# Substitutions in a minibinder against a pyridoxamine 5'-phosphate oxidase family protein

Target, a pyridoxamine 5'-phosphate oxidase family protein from the Rhizobium/Agrobacterium group: MLVREMTHNECLAVLRDGRLARMACAKDSTPYVVPIYYAYSGNRLYAFSMPGKKLDFLRSNPRACLQVDKSRGDHQWVSVIVDAAFRELPQEDPPGEERLHAWSLLSHHFDWWEPGGLKLQPQPQPLRAASRHIFFALDINALSGREARLGEPERVSPQ

Starting binder, 64 residues: QSFREKAIRILEQQARETGNPEIRAEYERLIAEIRADPGLSDSETMSAMERVHALTQELFRRQQ

The two are predicted to dock like this:
């Protein structure tokens, strides 16, 4: 097995193709990690969530670390680490352009679901019912990644 | 271009892009409701879009 550092563009390709990350946040030195679905655009990840612990943590401390991986089978994988800053997209009247953009990007992912998908199924609601979704951006500060491949018998590198 | 016009354009695109007729029908239903209600605010329009996406995710999940 060979493990190498990925280039910046390889990391971006993984983010662009991916939909699920593990997002770590922290408050008062207490870590918390959860799955989150996202959409990539313009050096940002966009997501939404219901109110809860992750948003309490992120509103207290906007530093986030995300992991996105992709299995290629047969012990081959890529893993990308994203250092990012949380930025809430407020509900406004009229709604902000970035919030609409985030919704548009996230709505392309029909094969994903809200974390905790064993809860009550959503039902049609009156046209004027409120939404409790909180939209946010994760502004990317740094990317790094590693790739594992099956290869020839393992060779010892001088470095 | 107003928020309402942008919202309808985006919903129409999502409806065209899905291969799932039930999901398409939900987007088309919302578009019709928005057009039929001139008093619907931009915030109410956005909230309805957020909720219809959750419904379409559930419809997609049931078909897996």

The site comprised a target helix bearing R99, L100, W103 and S107, the strand residues Y37, F48 and F135, and surrounding loops, including the stretch from L118 to H133. The binder engaged it mainly through helices 1 and 3. All structures and binding effects were model predictions, and experiments might show otherwise. Each design was made from and compared with the parent, the best sequence up to that point.

## Design 1: A48L and R51V

In binder helix 3, A48 only grazed target L127, whereas R51 lay against target Q125 and A129 and hydrogen-bonded to the backbone of P126, L127 and A129. Predicted binding, given A48L and R51V, dropped sharply, and the model could not place the binder reliably. Valine cannot replace arginine's hydrogen bonds to this loop, although crowding by leucine may also have contributed.

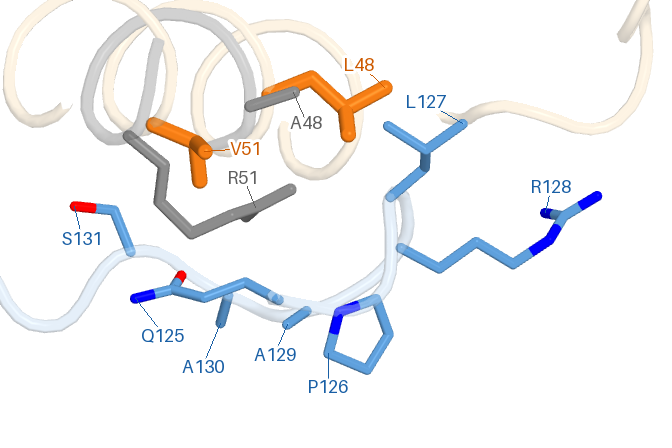
R51V and A48L beside target residues Q125 to S131, with old side chains gray, new ones orange and the target blue. Dashes in these pictures mark polar contacts in a single prediction; a bond that most other predictions lack is treated as absent in the text.

## Design 2: E44Q and E50L

In helix 3, E44 formed a salt bridge with target R128, and E50 formed one with target R99 while contacting S131 and F135. The predicted change in binding for E44Q with E50L was a decrease. Q44 hydrogen-bonded to the R128 backbone, and L50 met target F48, W103, H133 and F135. Both salt bridges were gone, and binder I10 and L11 lost contact with W103; either substitution could have been responsible.

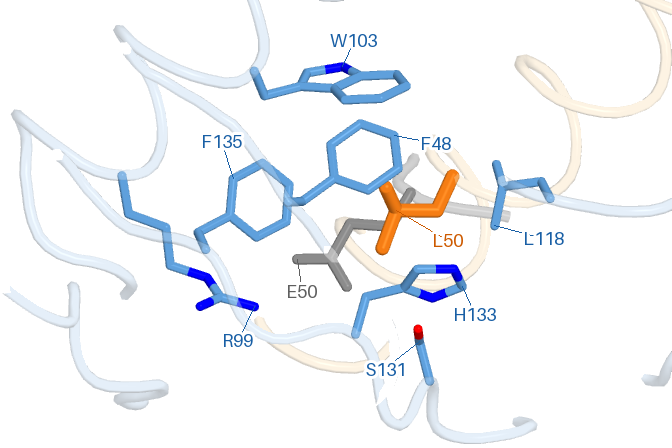
E50L among target F48, R99, W103, H133 and F135.

## Design 3: A48H and E58S

Binder A48 sat at the fringe of target L127, and E58, farther along helix 3, rested on target P122. Once A48H and E58S were introduced, the modelled interaction weakened. H48 reached L127, and S58 exchanged the P122 contact for a hydrogen bond to the target L120 backbone. These contacts did not explain the decline.

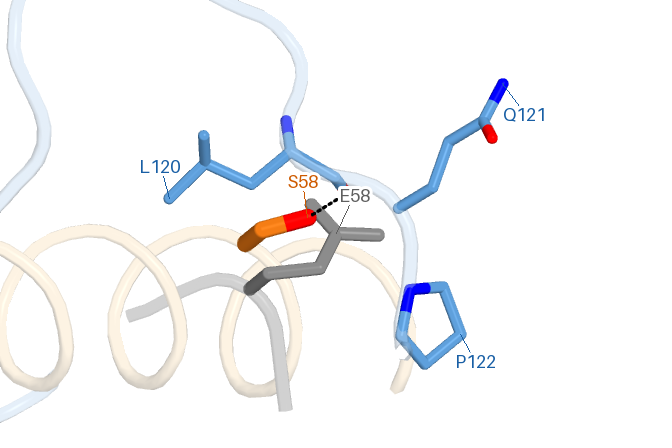
E58S near target L120, Q121 and P122.

## Design 4: S43K and A54V

In helix 3, S43 brushed target E92, D93 and P95, and A54 had no consistent partner. With S43K and A54V, affinity was expected to increase, and both were carried forward. K43 lay against target D93, and V54 against target H133. Lysine plausibly suited the acidic loop and valine may have filled a gap, but their contributions were not separated.

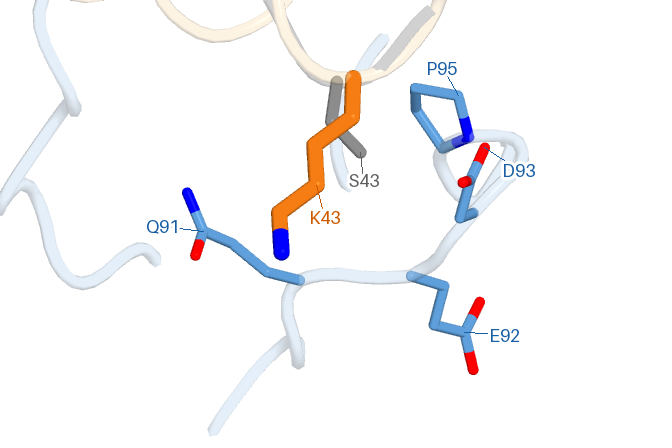
S43K beside target E92, D93 and P95.

## Design 5: M46F

M46, in helix 3, nestled among target P95, R99, L100 and W103. Following M46F, the binder was predicted to bind more weakly. F46 kept these partners and added target F135, while binder D42 shifted from target P95 toward P94 and the like-charged D93. The rigid ring may have fitted poorly among this parent's side chains.

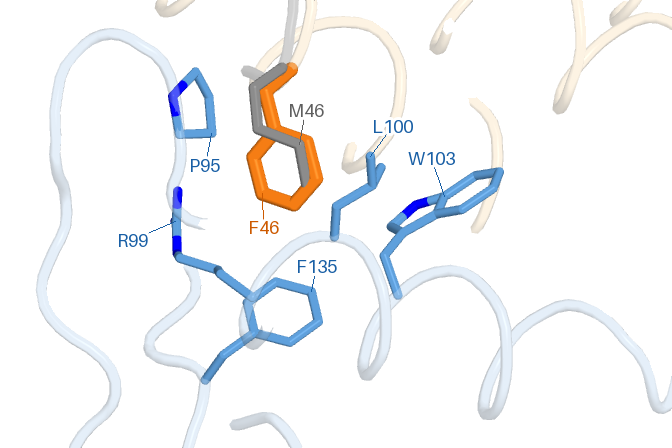
M46F among target P95, R99, L100, W103 and F135.

## Design 6: S47D

S47, in helix 3, touched target S131. As a variant of the parent, S47D was a weaker predicted binder. D47 contacted both A130 and S131 of the target but made no hydrogen bond to them. Placing a carboxylate there, one helical turn from binder E50, may have carried an uncompensated electrostatic cost.

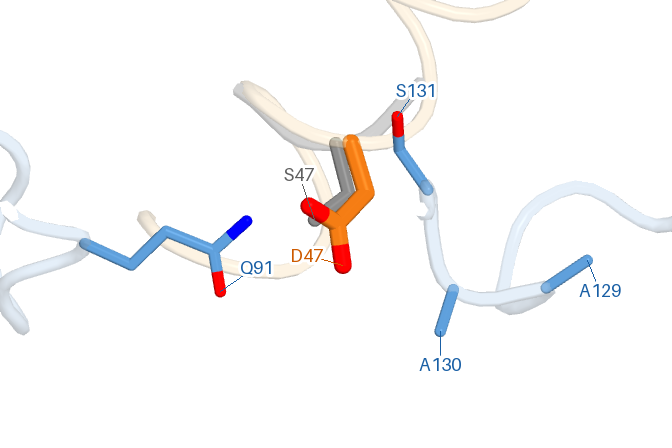
S47D beside target A129, A130 and S131.

## Design 7: Q57F

Q57, in helix 3, made only glancing contact with target F48 and F110. Computed binding, given Q57F, stayed about level, and the parent was retained. F57 settled against F48, but binder L55 lost target P122, so the aromatic contact may have been offset.

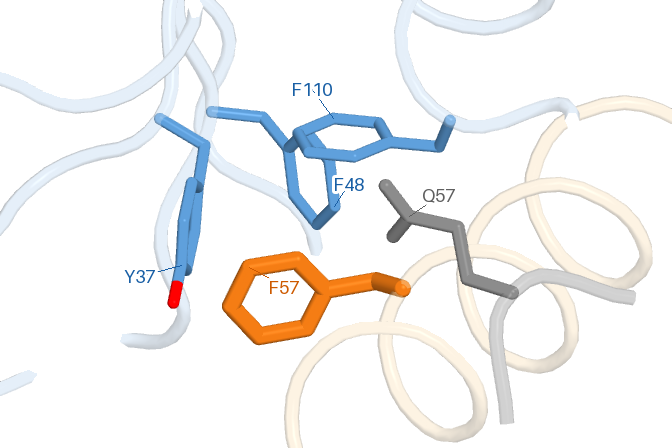
Q57F near target Y37, F48 and F110.

## Design 8: E50T

Binder E50 paired with target R99, hydrogen-bonded to S131 and lay against F135. The predicted change in binding for E50T was an increase, and this design became the parent. T50 gave up the salt bridge and contacted target F48, S131, H133 and F135, while binder Y27 gained a hydrogen bond to target S107. A small, uncharged residue probably suited this largely aromatic pocket. The larger leucine had accompanied a decline in design 2, though E44Q confounded that comparison.

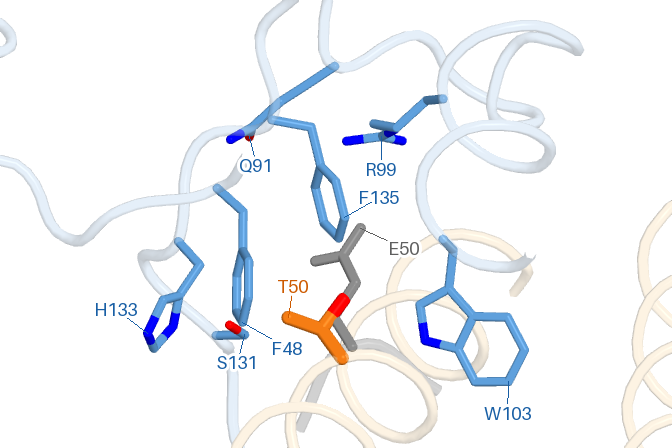
E50T among target F48, R99, S131, H133 and F135.

## Design 9: Q63E

Q63, near the binder's C-terminus, lay on target W112. Once Q63E was introduced, the modelled interaction persisted essentially unaltered, and the substitution was not kept. E63 added target G117 and L118, with a hydrogen bond to the L118 backbone. At a helix end, such contacts may be too exposed to contribute much.

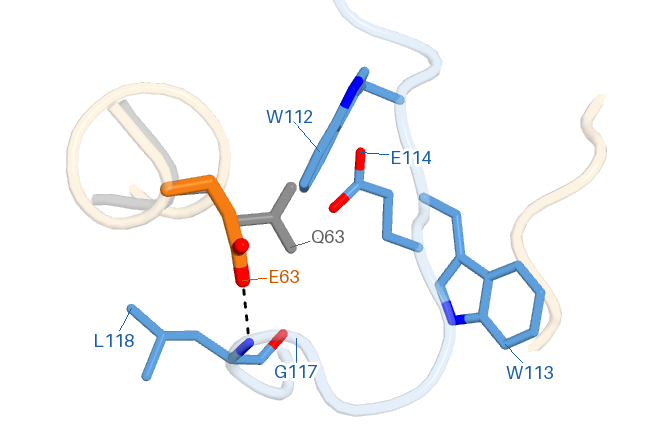
Q63E near target W112, G117 and L118.

## Design 10: S47D and F60I

In this parent, S47 touched target A130 and hydrogen-bonded to the S131 backbone, while F60, late in helix 3, met target R19, Y37, F110 and W112. With S47D and F60I, affinity was expected to stay roughly the same, and neither was adopted. D47 preserved the serine's contacts. I60 kept F110 and W112 and gained target D111, but lost R19 and Y37. The two effects could have been small or mutually cancelling.

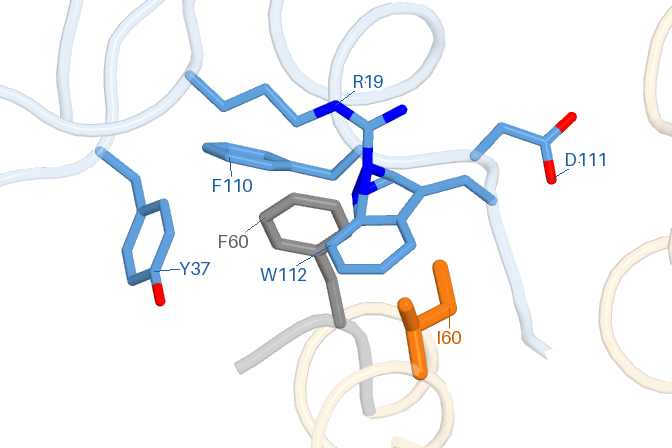
F60I among target R19, Y37, F110, D111 and W112.

## Design 11: P21I

P21, at the start of binder helix 2, rested on target W113. Following P21I, the binder was predicted to bind more weakly. I21 found no lasting partner, and neighboring binder residues T18, N20 and E22 lost target D111, W113 and K119, respectively. Proline probably both stacked on the tryptophan and held this turn in shape.

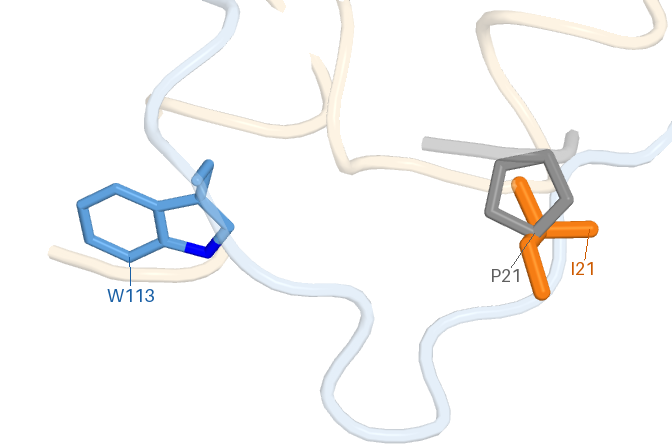
P21I beside target W113.

## Design 12: R61Y

R61, late in helix 3, lay against target Y37. As a variant of the parent, R61Y was a weaker predicted binder. Y61 additionally reached target R19 and F110, but binder N20 and P21 lost target W113, and binder Y27 lost its bond to S107. Accommodating the ring may have disturbed more useful contacts elsewhere.

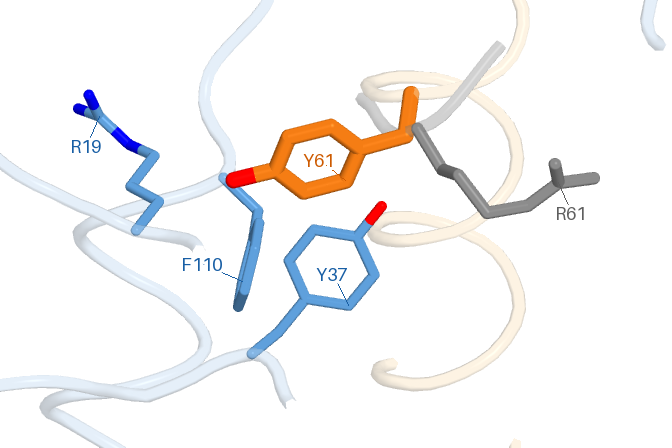
R61Y near target R19, Y37 and F110.

## Design 13: M46F

With threonine now at binder position 50, M46 contacted target P95, R99, W103 and F135, but no longer L100. Predicted binding, given M46F, rose, and phenylalanine was carried forward. F46 restored the L100 contact while keeping the others, and the backbone of binder K43 hydrogen-bonded to target D93. This parent differed from that of design 5 only by E50T, which suggested that the smaller neighbor left room for the ring.

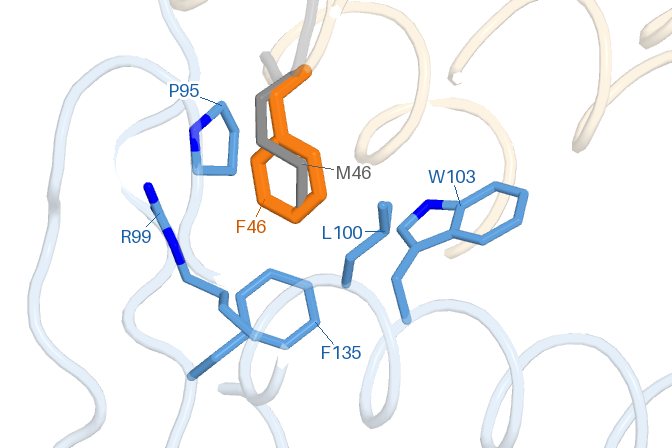
M46F with target P95, R99, L100, W103 and F135.

## Design 14: M49W

M49, in helix 3, lay against target W103 and hydrogen-bonded to it through the binder backbone. The predicted change in binding for M49W was a large decrease, and no dependable model of the complex emerged. A bulky indole probably could not fit where the binder already enclosed W103.

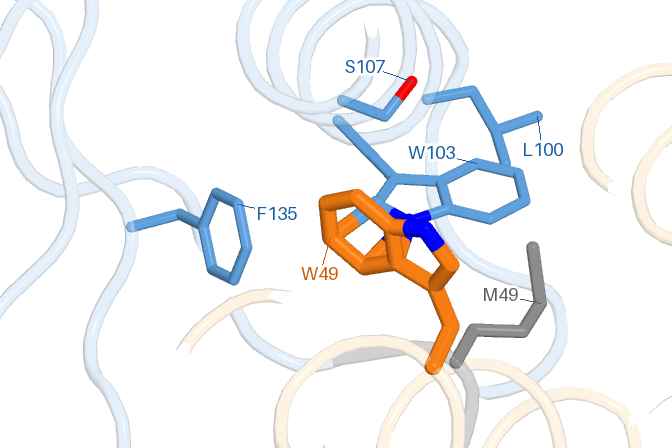
M49W near target L100, W103, S107 and F135.

## Design 15: S47D

Binder S47 still contacted target A130 and S131, with a hydrogen bond to the S131 backbone. Once S47D was introduced, the modelled interaction strengthened, and this design became the parent. D47 kept the same contacts; elsewhere, binder Q14 gained a hydrogen bond to target H108 and K43 lost its bond to D93. Unlike in design 6, aspartate bonded to the loop and had no E50 nearby, which may have let its charge be accommodated. The parent also carried F46, so the cause remained uncertain.

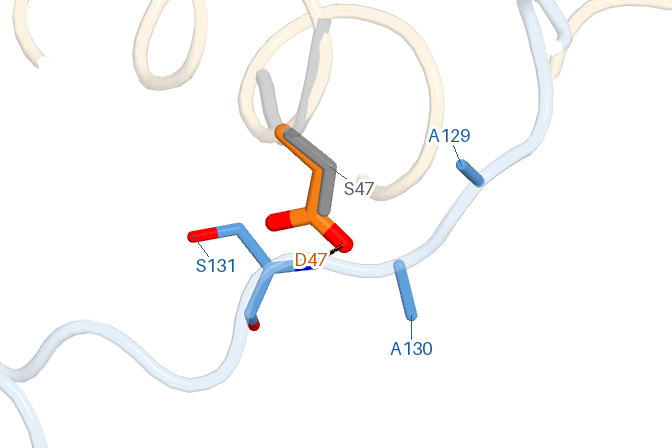
S47D against target A129, A130 and S131.

## Design 16: H53M

H53, midway along helix 3, touched target F48, W103, L106 and S107 and hydrogen-bonded to W103 and S107. With H53M, affinity was expected to remain about unchanged, and histidine was retained. M53 kept those neighbors and added target F135 but made no hydrogen bonds. Nonpolar packing apparently compensated for their loss.

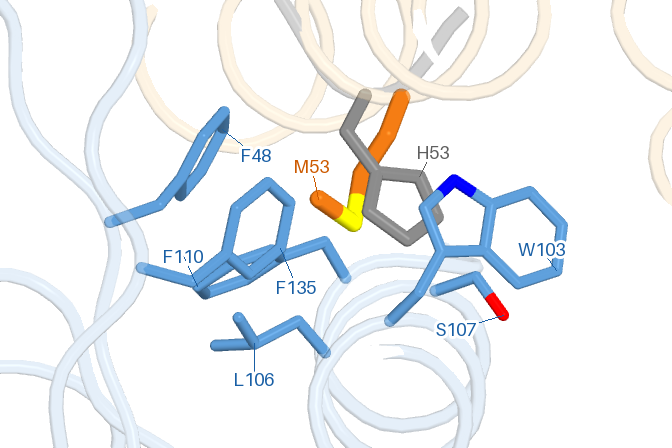
H53M among target F48, W103, L106, S107 and F135.

## Design 17: D47T

Binder D47 lay along target A130 and S131 and hydrogen-bonded to the S131 backbone. Following D47T, the binder was predicted to bind more weakly. T47 touched only S131, without the hydrogen bond, and binder T50 lost its own S131 contact. Despite some new bonds elsewhere, the branched side chain seemed to fit this loop less well than aspartate.

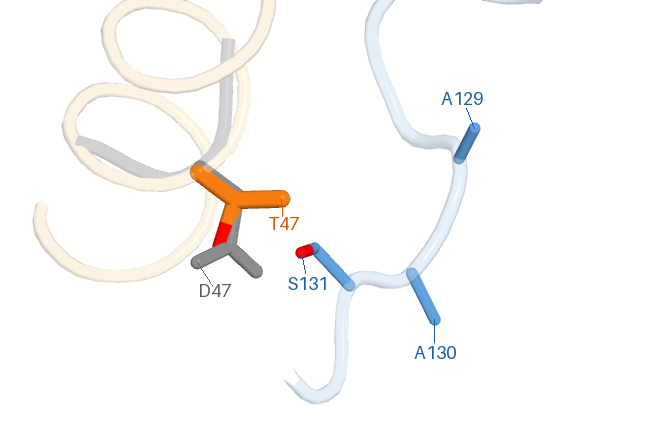
D47T beside target A129, A130 and S131.

## Design 18: G19M

G19, in the loop after binder helix 1, hydrogen-bonded through its backbone to target D111. As a variant of the parent, G19M was predicted to be about equally effective, and it was not kept. M19 made the same backbone bond, and its side chain added no contact, which probably explained the indifference.

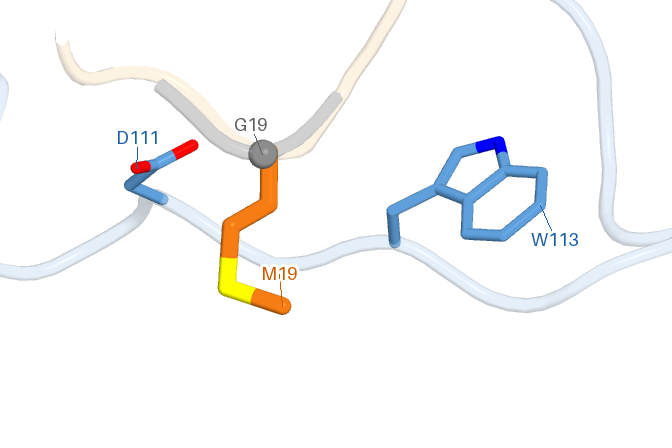
G19M near target D111 and W113.

## Design 19: Q14M and E58D

Q14, in helix 1, touched target W103 and hydrogen-bonded to S107 and H108, while E58 had no persistent partner in this parent. Predicted binding, given Q14M and E58D, rose, and both were kept. M14 lay across W103, S107 and H108, whereas D58 remained out of contact. Binder I23 gained target L120 and R62 gained K119 and Q121, while H53 lost W103. Methionine plausibly gave W103 a better nonpolar cover, but an indirect effect of D58 could not be excluded.

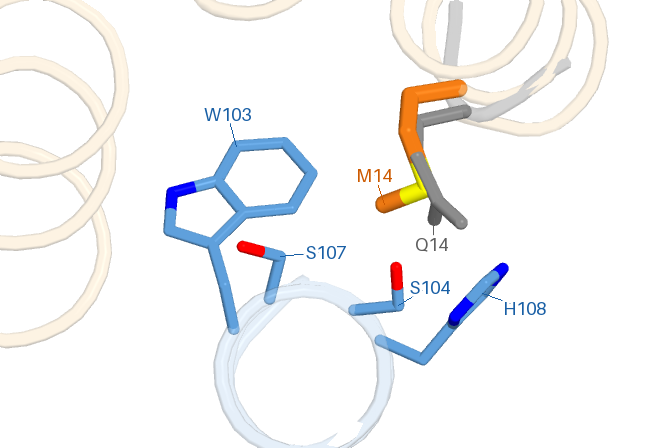
Q14M beside target W103, S104, S107 and H108.

## Final design

Design 19 was the best overall, with a confidently modelled interface and much better predicted binding than the starting binder. It carried Q14M, S43K, M46F, S47D, E50T, A54V and E58D.

Final sequence: QSFREKAIRILEQMARETGNPEIRAEYERLIAEIRADPGLSDKETFDAMTRVHVLTQDLFRRQQ

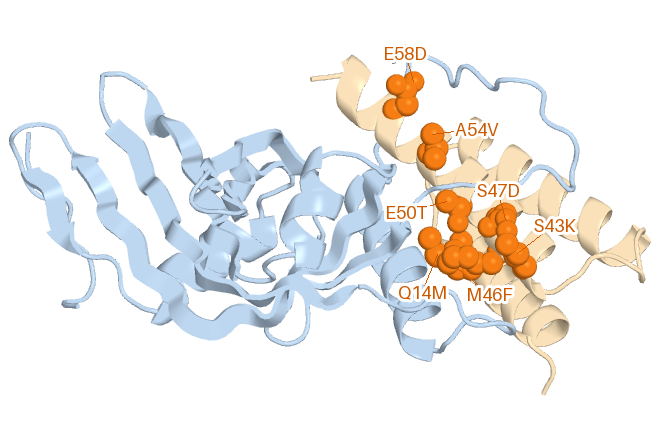
The final complex, with the target pale blue, the binder pale orange and side chains that differ from the start as orange spheres.

## What the predictions favored

The predictions favored a largely nonpolar enclosure of target W103, supplied by binder I10, L11, M14, Y27, F46 and M49. Toward target F48, H133 and F135, they favored a small, uncharged threonine at binder position 50. With that in place, phenylalanine was preferred at 46, and then aspartate at 47, bonding to the target S131 backbone. Both had been unfavorable while E50 was present.

At the edges, the best design kept binder P21 on target W113, R51 bonded to the target backbone from P126 to A129, and E44 paired with target R128, although the last two were only tested alongside other substitutions. Binder positions 19, 53, 57 and 63 tolerated the replacements tried, without predicted gain.

The predictions argued against tryptophan at binder position 49, tyrosine at 61, isoleucine at 21, threonine at 47 and the combination of A48L with R51V. Extra contacts alone were a poor guide, since several substitutions touched more of the target without improving predicted binding.